The binder covers a surface made of a helix, the loop that follows it and the edge of a neighboring sheet. The target is an FeS cluster biogenesis domain-containing protein, possibly just one domain of it, and the binder is a nanobody (VHH). All structures and outcomes here are computed predictions, with no experimental check.

Target sequence: MFLKISDEAQLKLTPYLESKAVLILDLDDGVGKYSRMGVCSLDTSFRLLILDQLQDTSDFDLTLDSDIGAVYIKDYSKRYLDEEMTLEVDQRLQVFKLKSPSGVLDGNVPLVDLRPNQTIE

Starting nanobody: DVQLVESGGGLVQAGGSLRLSCAASGFTFSKYIMYWGRQAPGKGREWVSGITPSGKTTAYAKSVKGRFTISRDNAKNTLYLQMNNLKPEDTALYYCARLNKGKVIDAYWGQGTQVTVSS

The predicted pose of the binder on its target:
Amino acid sequence: MFLKISDEAQLKLTPYLESKAVLILDLDDGVGKYSRMGVCSLDTSFRLLILDQLQDTSDFDLTLDSDIGAVYIKDYSKRYLDEEMTLEVDQRLQVFKLKSPSGVLDGNVPLVDLRPNQTIE
Amino acid sequence: DVQLVESGGGLVQAGGSLRLSCAASGFTFSKYIMYWGRQAPGKGREWVSGITPSGKTTAYAKSVKGRFTISRDNAKNTLYLQMNNLKPEDTALYYCARLNKGKVIDAYWGQGTQVTVSS
């Protein structure tokens, strides 16, 4: 499995990647321990998470190769992904979009920095 | 060995201009995203501007957009930052950086060049 990351998307990520970043493509399909409603959802909802190397990443036990290195995923998300995917920037909305040859997988993929080492300033 | 050597810093009055250069060696410069960062005294590092490997796409921090222009010359392995309408708050050590690929993503950066803007 491979995630192509467009030049524009790589550049948009760069401010978040200068300090030891582990990049995760996270799928929240409404089923799991963090589901707010406890109700199955047919919608897929992807996030890009940034962790540091000291945080627990054991839930993300599979990797995609990408233009910027490894991207970690949960095993169950594999069935919602294709062998080849592209992360792009929507020119109008300036958000990340995840695409495959079969179509748009998610038109708005938020970036969430979860690293705990933010200075209190 | 990867090396990034910044130059072109100095003392300039507010409203003035400087052009920074970053000479790169030890890697295939044209294959990497490059960017400028800065660190003012007593503050954390701030991302300033980035440029794609081809040079076709650029991005800027809000504080410098419209005043700074990033560029690269892949034939000369050199990254540039044109800084116009400089303000005292632009005073910092300016460094160029290369985004590293890997399982843990980070940056390699140079030693920096000092820019001091007097009022």

Residues are numbered sequentially along each chain, not by an antibody scheme. In the starting design, CDR1 and CDR2 lie against the target's helix around Leu11 and Thr14, and framework Trp47 rests on target Pro15. CDR3 reaches over target Leu17 and Lys20 to the stretch from Asp67 to Ala70. Each mutant is made from the best design so far and compared with it, and its mutations are kept only if it ranks higher.

## Mutant 1: K101R

Lys101 in CDR3 lies against target Asp67 and Ile68 and hydrogen bonds to the Asp67 backbone. With arginine here, the design ranks about the same. Arg101 makes the same contacts, so either long, positive side chain seems to serve.

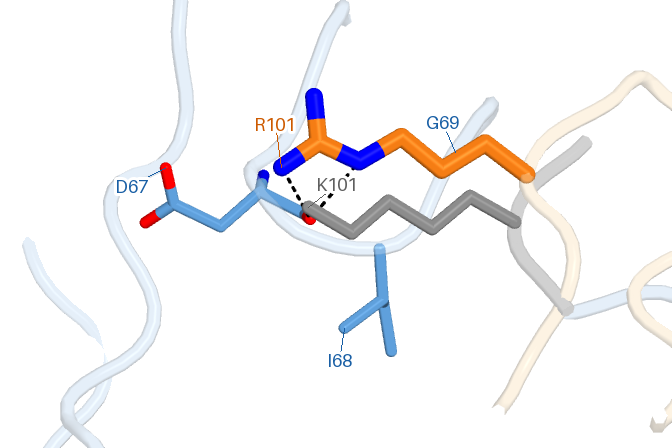
K101R, with the old side chain in gray, the new one in orange, and target Asp67, Ile68 and Gly69 in blue. In every panel, a dashed line is a polar contact in that particular model; some don't hold up in repeat predictions, and the text doesn't count them.

## Mutant 2: D106K

This mutation reverses the charge of CDR3 Asp106, which forms a salt bridge with target Lys20. Predicted binding is essentially unchanged. Lys106 only grazes target Leu17 and Lys20, while binder Pro53 gains contact with target Asp7. The salt bridge probably contributes little, as is common for ion pairs exposed to water.

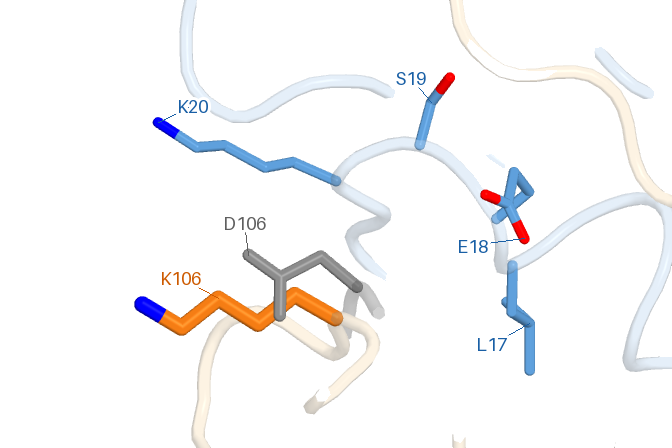
D106K beside target Leu17, Glu18, Ser19 and Lys20.

## Mutant 3: T52K

Thr52 in CDR2 sits against Asp7 and Leu11 of the target's helix. The lysine mutant ranks far lower and is dropped. It cannot be placed on the target with confidence, so there are no new contacts to read. A long, charged side chain plausibly fits poorly against Leu11, even with an aspartate nearby.

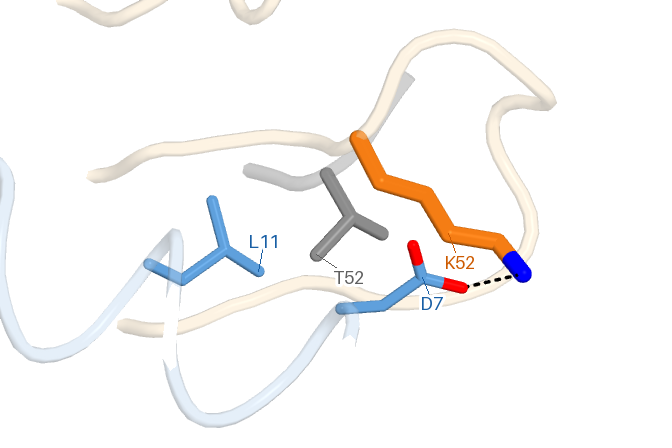
T52K with target Asp7 and Leu11.

## Mutant 4: T58Y

Tyrosine replaces CDR2 Thr58, which only brushes target Leu11. The mutation is computed to be neutral. The ring engages Leu11 no further, suggesting that this position offers little extra packing. Elsewhere, binder Thr57 loses contact with target Glu8, and binder Asp106 loses its salt bridge.

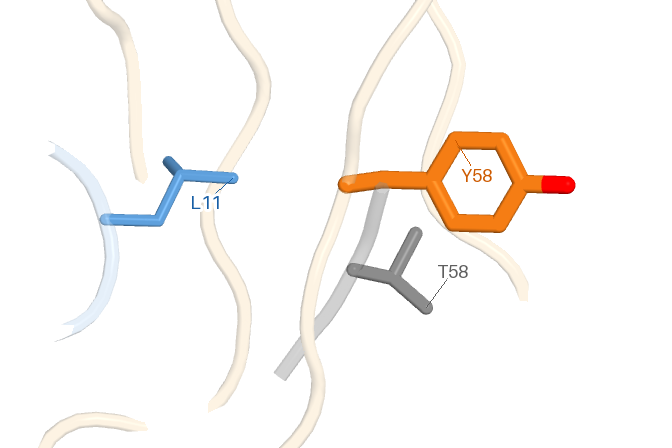
T58Y near target Leu11.

## Mutant 5: K103M+D106W

Both mutations are in CDR3, where Lys103 skims target Ala21, Ala70 and Tyr72, and Asp106 pairs with target Lys20. The double mutant ranks level with the starting design. Met103 settles against target Ala70 and Tyr72, with a backbone hydrogen bond to the latter, and Trp106 leans on Lys20. Binder Trp47 gains a hydrogen bond to target Thr14, while binder Ala107 leaves target Glu18. The gains may simply offset the losses.

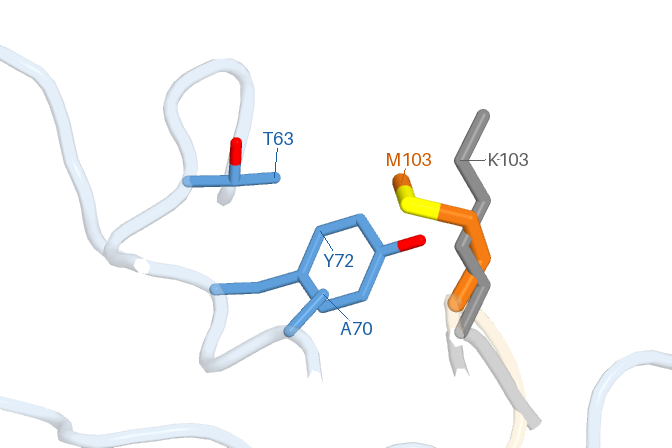
K103M with target Thr63, Ala70 and Tyr72.

## Mutant 6: D106S

Binder Asp106, the salt bridge partner of target Lys20, becomes a small, neutral serine. Predicted binding is stronger, and this mutant becomes the best design so far. Ser106 still touches Lys20, binder Ile33 now reaches target Asp7, and binder Trp47 hydrogen bonds to target Thr14. Losing the negative charge is unlikely to be the whole reason, since lysine and tryptophan also remove it. A small side chain may let the nanobody settle better on the helix.

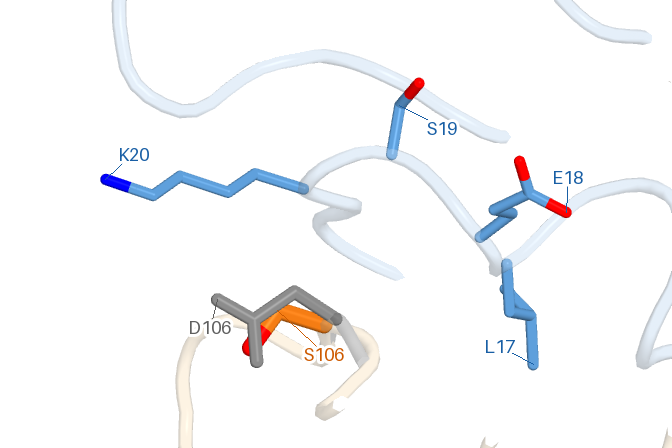
D106S beside the target stretch from Leu17 to Lys20.

## Mutant 7: A107R

Ala107 in CDR3 rests against target Glu18. Arginine here is computed to be unfavorable, so alanine stays. Arg107 does form a salt bridge with Glu18 and hydrogen bonds to the target backbone at Leu17 and Glu18. However, binder Tyr35 no longer packs against Glu18, and binder Trp47 loses its hydrogen bond to target Thr14. Fitting in a bulky, charged group may cost more than its new bonds return.

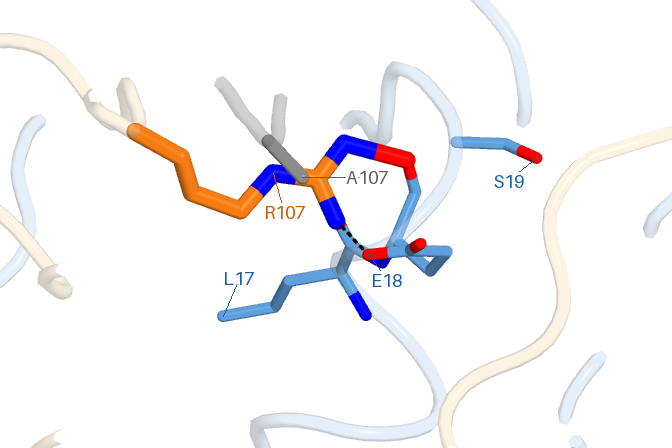
A107R with target Leu17, Glu18 and Ser19.

## Mutant 8: K31E

Lys31 in CDR1 has no lasting contact with the target. The glutamate mutant is expected to be a stronger binder, and K31E is carried forward with D106S. Glu31 has no lasting contact either, but the interface shifts elsewhere. Framework Arg45 gains a salt bridge to target Glu18 and a hydrogen bond to its backbone, and binder Gly102 pairs with the backbone of target Gly69 in place of Ala70. Binder Tyr35 and Lys101 lose their packing against target Glu18 and Ile68, respectively. A longer-range charge effect is possible, but no contact at position 31 explains the gain.

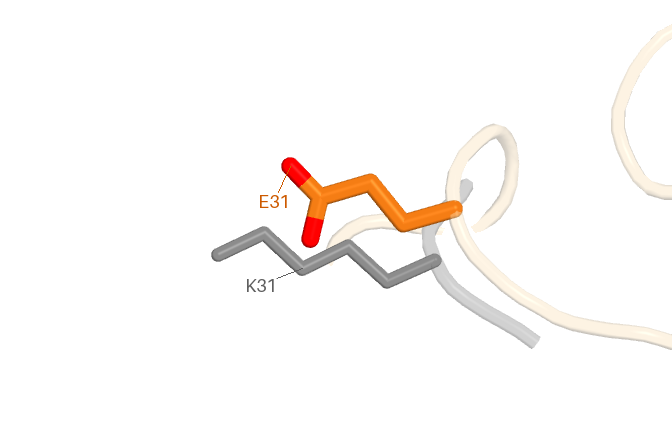
K31E, with no target residue close enough to be drawn.

## Mutant 9: T58D+I105V

Thr58 in CDR2 hardly meets target Leu11, whereas Ile105 in CDR3 nestles among target Leu17, Leu23, Ile68 and Gly69. Mutating both leaves the rank about where it was. Asp58 stays at the margin, and the shorter Val105 keeps its neighbors except Leu23. Binder Arg45 loses its salt bridge and hydrogen bond to target Glu18. The hydrophobic patch seems to tolerate a smaller branched residue, at least in this pairing.

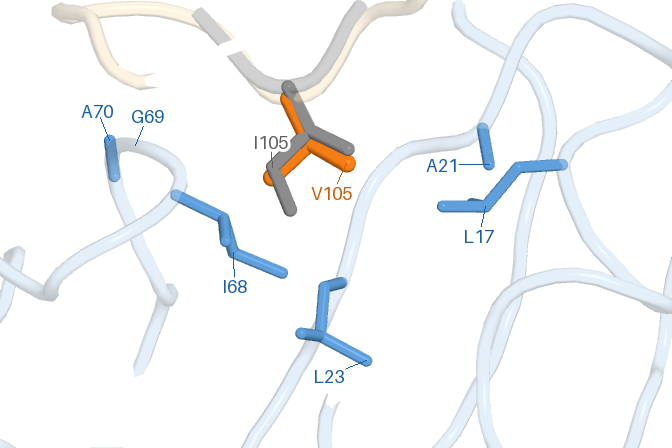
I105V among target Leu17, Ala21, Leu23, Ile68, Gly69 and Ala70.

## Mutant 10: G102S

Gly102 in CDR3 makes a backbone-to-backbone hydrogen bond with target Gly69. Serine makes no appreciable difference to predicted binding. The bond persists, probably because the backbone can hold its position with a side chain added.

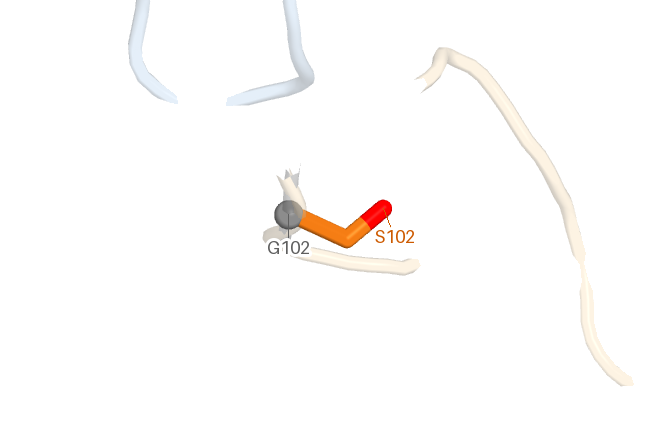
G102S, with no target residue near enough to show.

## Mutant 11: I33V+T52I

Both positions face the target's helix: CDR1 Ile33 touches Asp7, Gln10 and Leu11, and CDR2 Thr52 touches Asp7 and Leu11. The double mutant ranks higher and becomes the best design so far. Val33 gives up Asp7, while Ile52 keeps the threonine's contacts and adds target Glu8. Binder Leu99 gains packing against target Gln10 and Thr14, although binder Arg45 loses its salt bridge. Isoleucine plausibly offers Leu11 a better nonpolar partner, and valine may let the helix sit closer, but neither mutation can be credited alone.

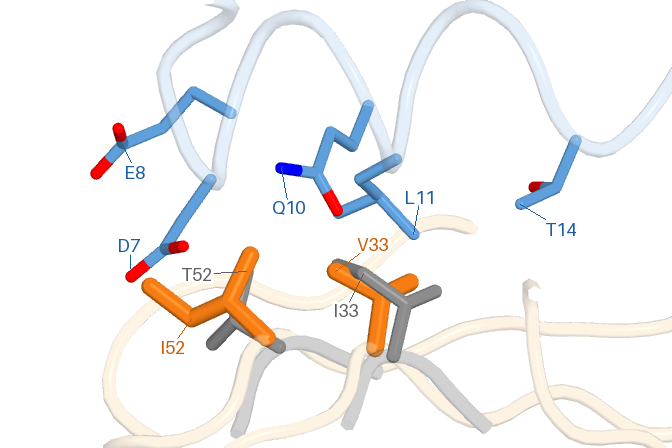
I33V+T52I against target Asp7, Glu8, Gln10, Leu11 and Thr14.

## Mutant 12: G102N

Asparagine replaces binder Gly102, whose backbone is paired with that of target Gly69. The mutant ranks alongside the best design so far. Asn102 keeps the hydrogen bond, as serine does, which supports the idea that this position works through its main chain.

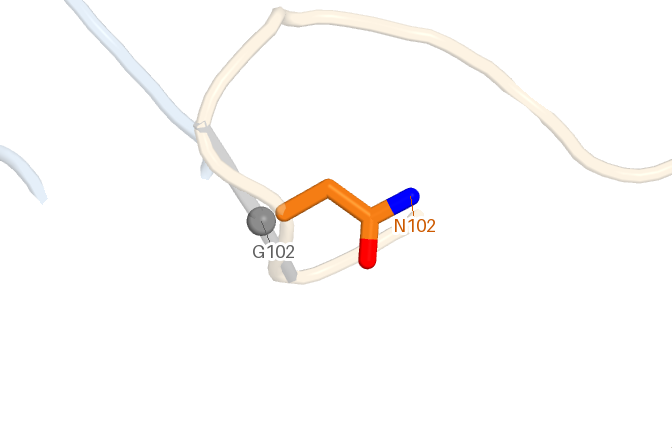
G102N, with no target residue within drawing distance.

## Mutant 13: Y35H

The ring of CDR1 Tyr35 lies on target Thr14. With histidine, the design is expected to be a weaker binder, so tyrosine is retained. His35 still touches Thr14 and adds a hydrogen bond to target Glu18, but binder Arg45 and Leu99 lose their packing against target Glu18 and Gln10, respectively. In CDR3, Gly102 switches from target Gly69 to Ala70, and Lys101 and Val104 pick up target Ile68 and Lys20. The smaller, more polar ring may support the surrounding packing less well.

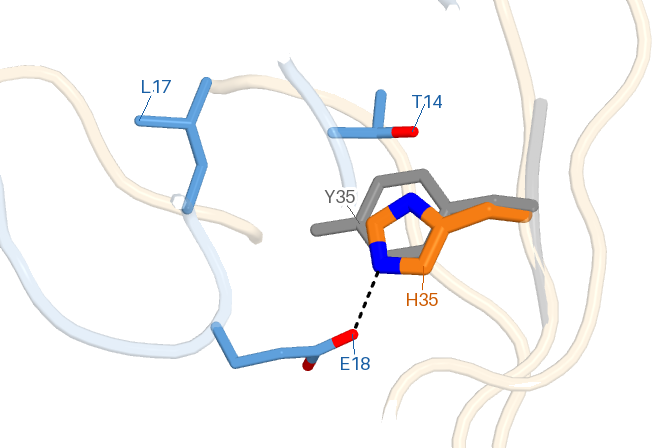
Y35H with target Thr14, Leu17 and Glu18.

## Mutant 14: V33I+K103R

Val33 in CDR1 touches target Gln10 and Leu11, and the backbone of CDR3 Lys103 hydrogen bonds to that of target Ala70. Together, the mutations are computed to be unfavorable, and neither is kept. Arg103 preserves the backbone bond. Ile33 regains target Asp7, but binder Ile52 loses target Glu8, and binder Leu99 loses target Gln10 and Thr14. These are the contacts gained with I33V+T52I, which suggests crowding at position 33, although a cost from Arg103 cannot be excluded.

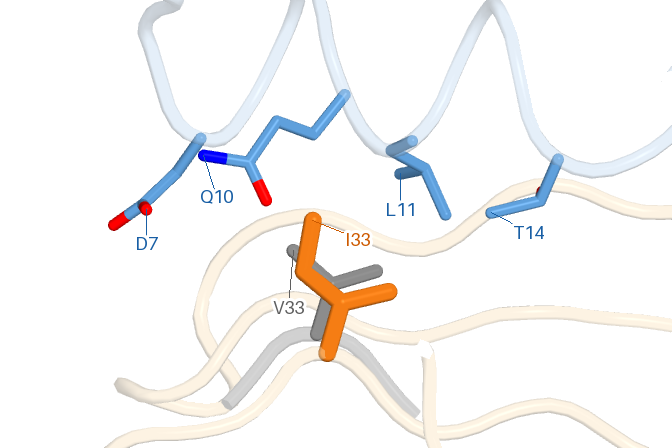
V33I beside target Asp7, Gln10, Leu11 and Thr14.

## Mutant 15: I52R

Ile52 in CDR2 lies across target Asp7, Glu8 and Leu11. With arginine, predicted binding is far weaker, and isoleucine stays. No reliable arrangement of the complex emerges. As with T52K, the likely problem is a long, charged side chain in a place suited to compact packing, and the nearby acidic residues do not appear to compensate.

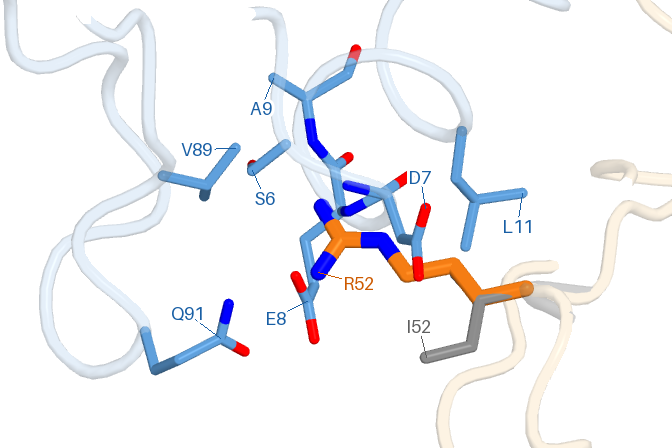
I52R laid onto the earlier design's pose, with target residues including Asp7, Glu8, Leu11, Val89 and Gln91.

## Mutant 16: V104T

Val104 in CDR3 makes only glancing contact with target Ile68 and Gly69. Threonine, similar in shape but polar, is computed to be neutral. It just skims the same residues and target Ala70, so little seems to depend on a nonpolar side chain here.

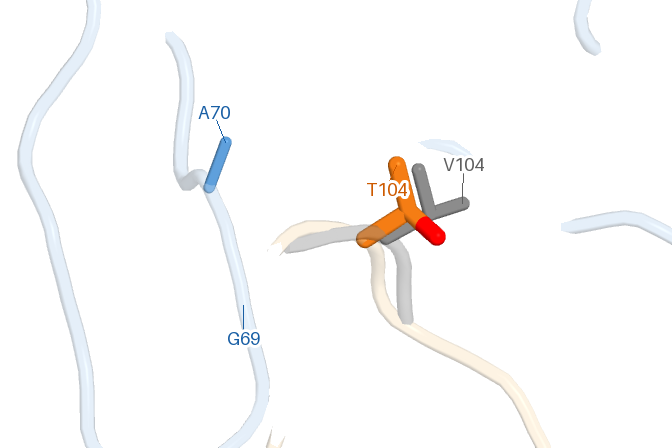
V104T near target Gly69 and Ala70.

## The resulting design and what the target favors

The best design overall is mutant 11, which carries K31E+I33V+T52I+D106S. It ranks far higher than the starting design, and its interface is predicted with confidence.

Final nanobody: DVQLVESGGGLVQAGGSLRLSCAASGFTFSEYVMYWGRQAPGKGREWVSGIIPSGKTTAYAKSVKGRFTISRDNAKNTLYLQMNNLKPEDTALYYCARLNKGKVISAYWGQGTQVTVSS

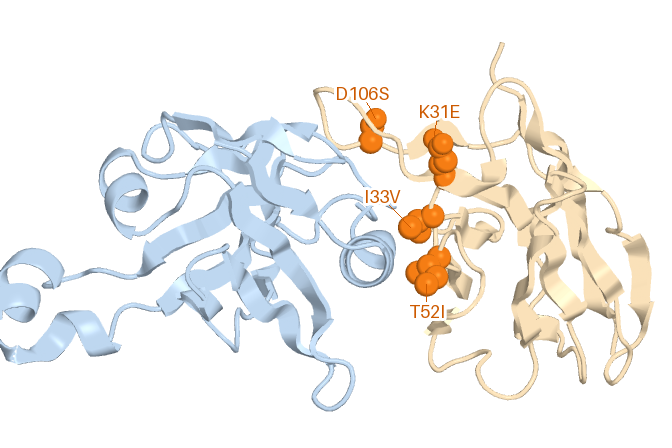
The whole final complex, with the target in pale blue, the binder in pale orange and the side chains that differ from the start as orange spheres.

The predictions favor compact, nonpolar side chains around target Leu11, supplied by binder Val33, Ile52 and Ala59, with the first two supported as a pair. Further along the helix, aromatic Tyr35 and Trp47 of the binder cover target Thr14, and framework Arg45, Tyr95 and Trp109 surround target Glu18. In CDR3, aliphatic Leu99 and Ile105 cover the patch around target Leu17 and Ile68. Binder positions 102 and 103 hold the target strand at Gly69 and Ala70 through backbone hydrogen bonds, which survive the side chain changes at either position in the later mutants. At the margins, the predictions prefer a small serine at binder position 106 and, for unclear reasons, glutamate over lysine at 31.

They argue most strongly against lysine or arginine at binder position 52, and also against histidine at 35, arginine at 107 and the combination V33I+K103R. An added salt bridge or hydrogen bond to target Glu18 is not favored when it comes at the expense of neighboring packing.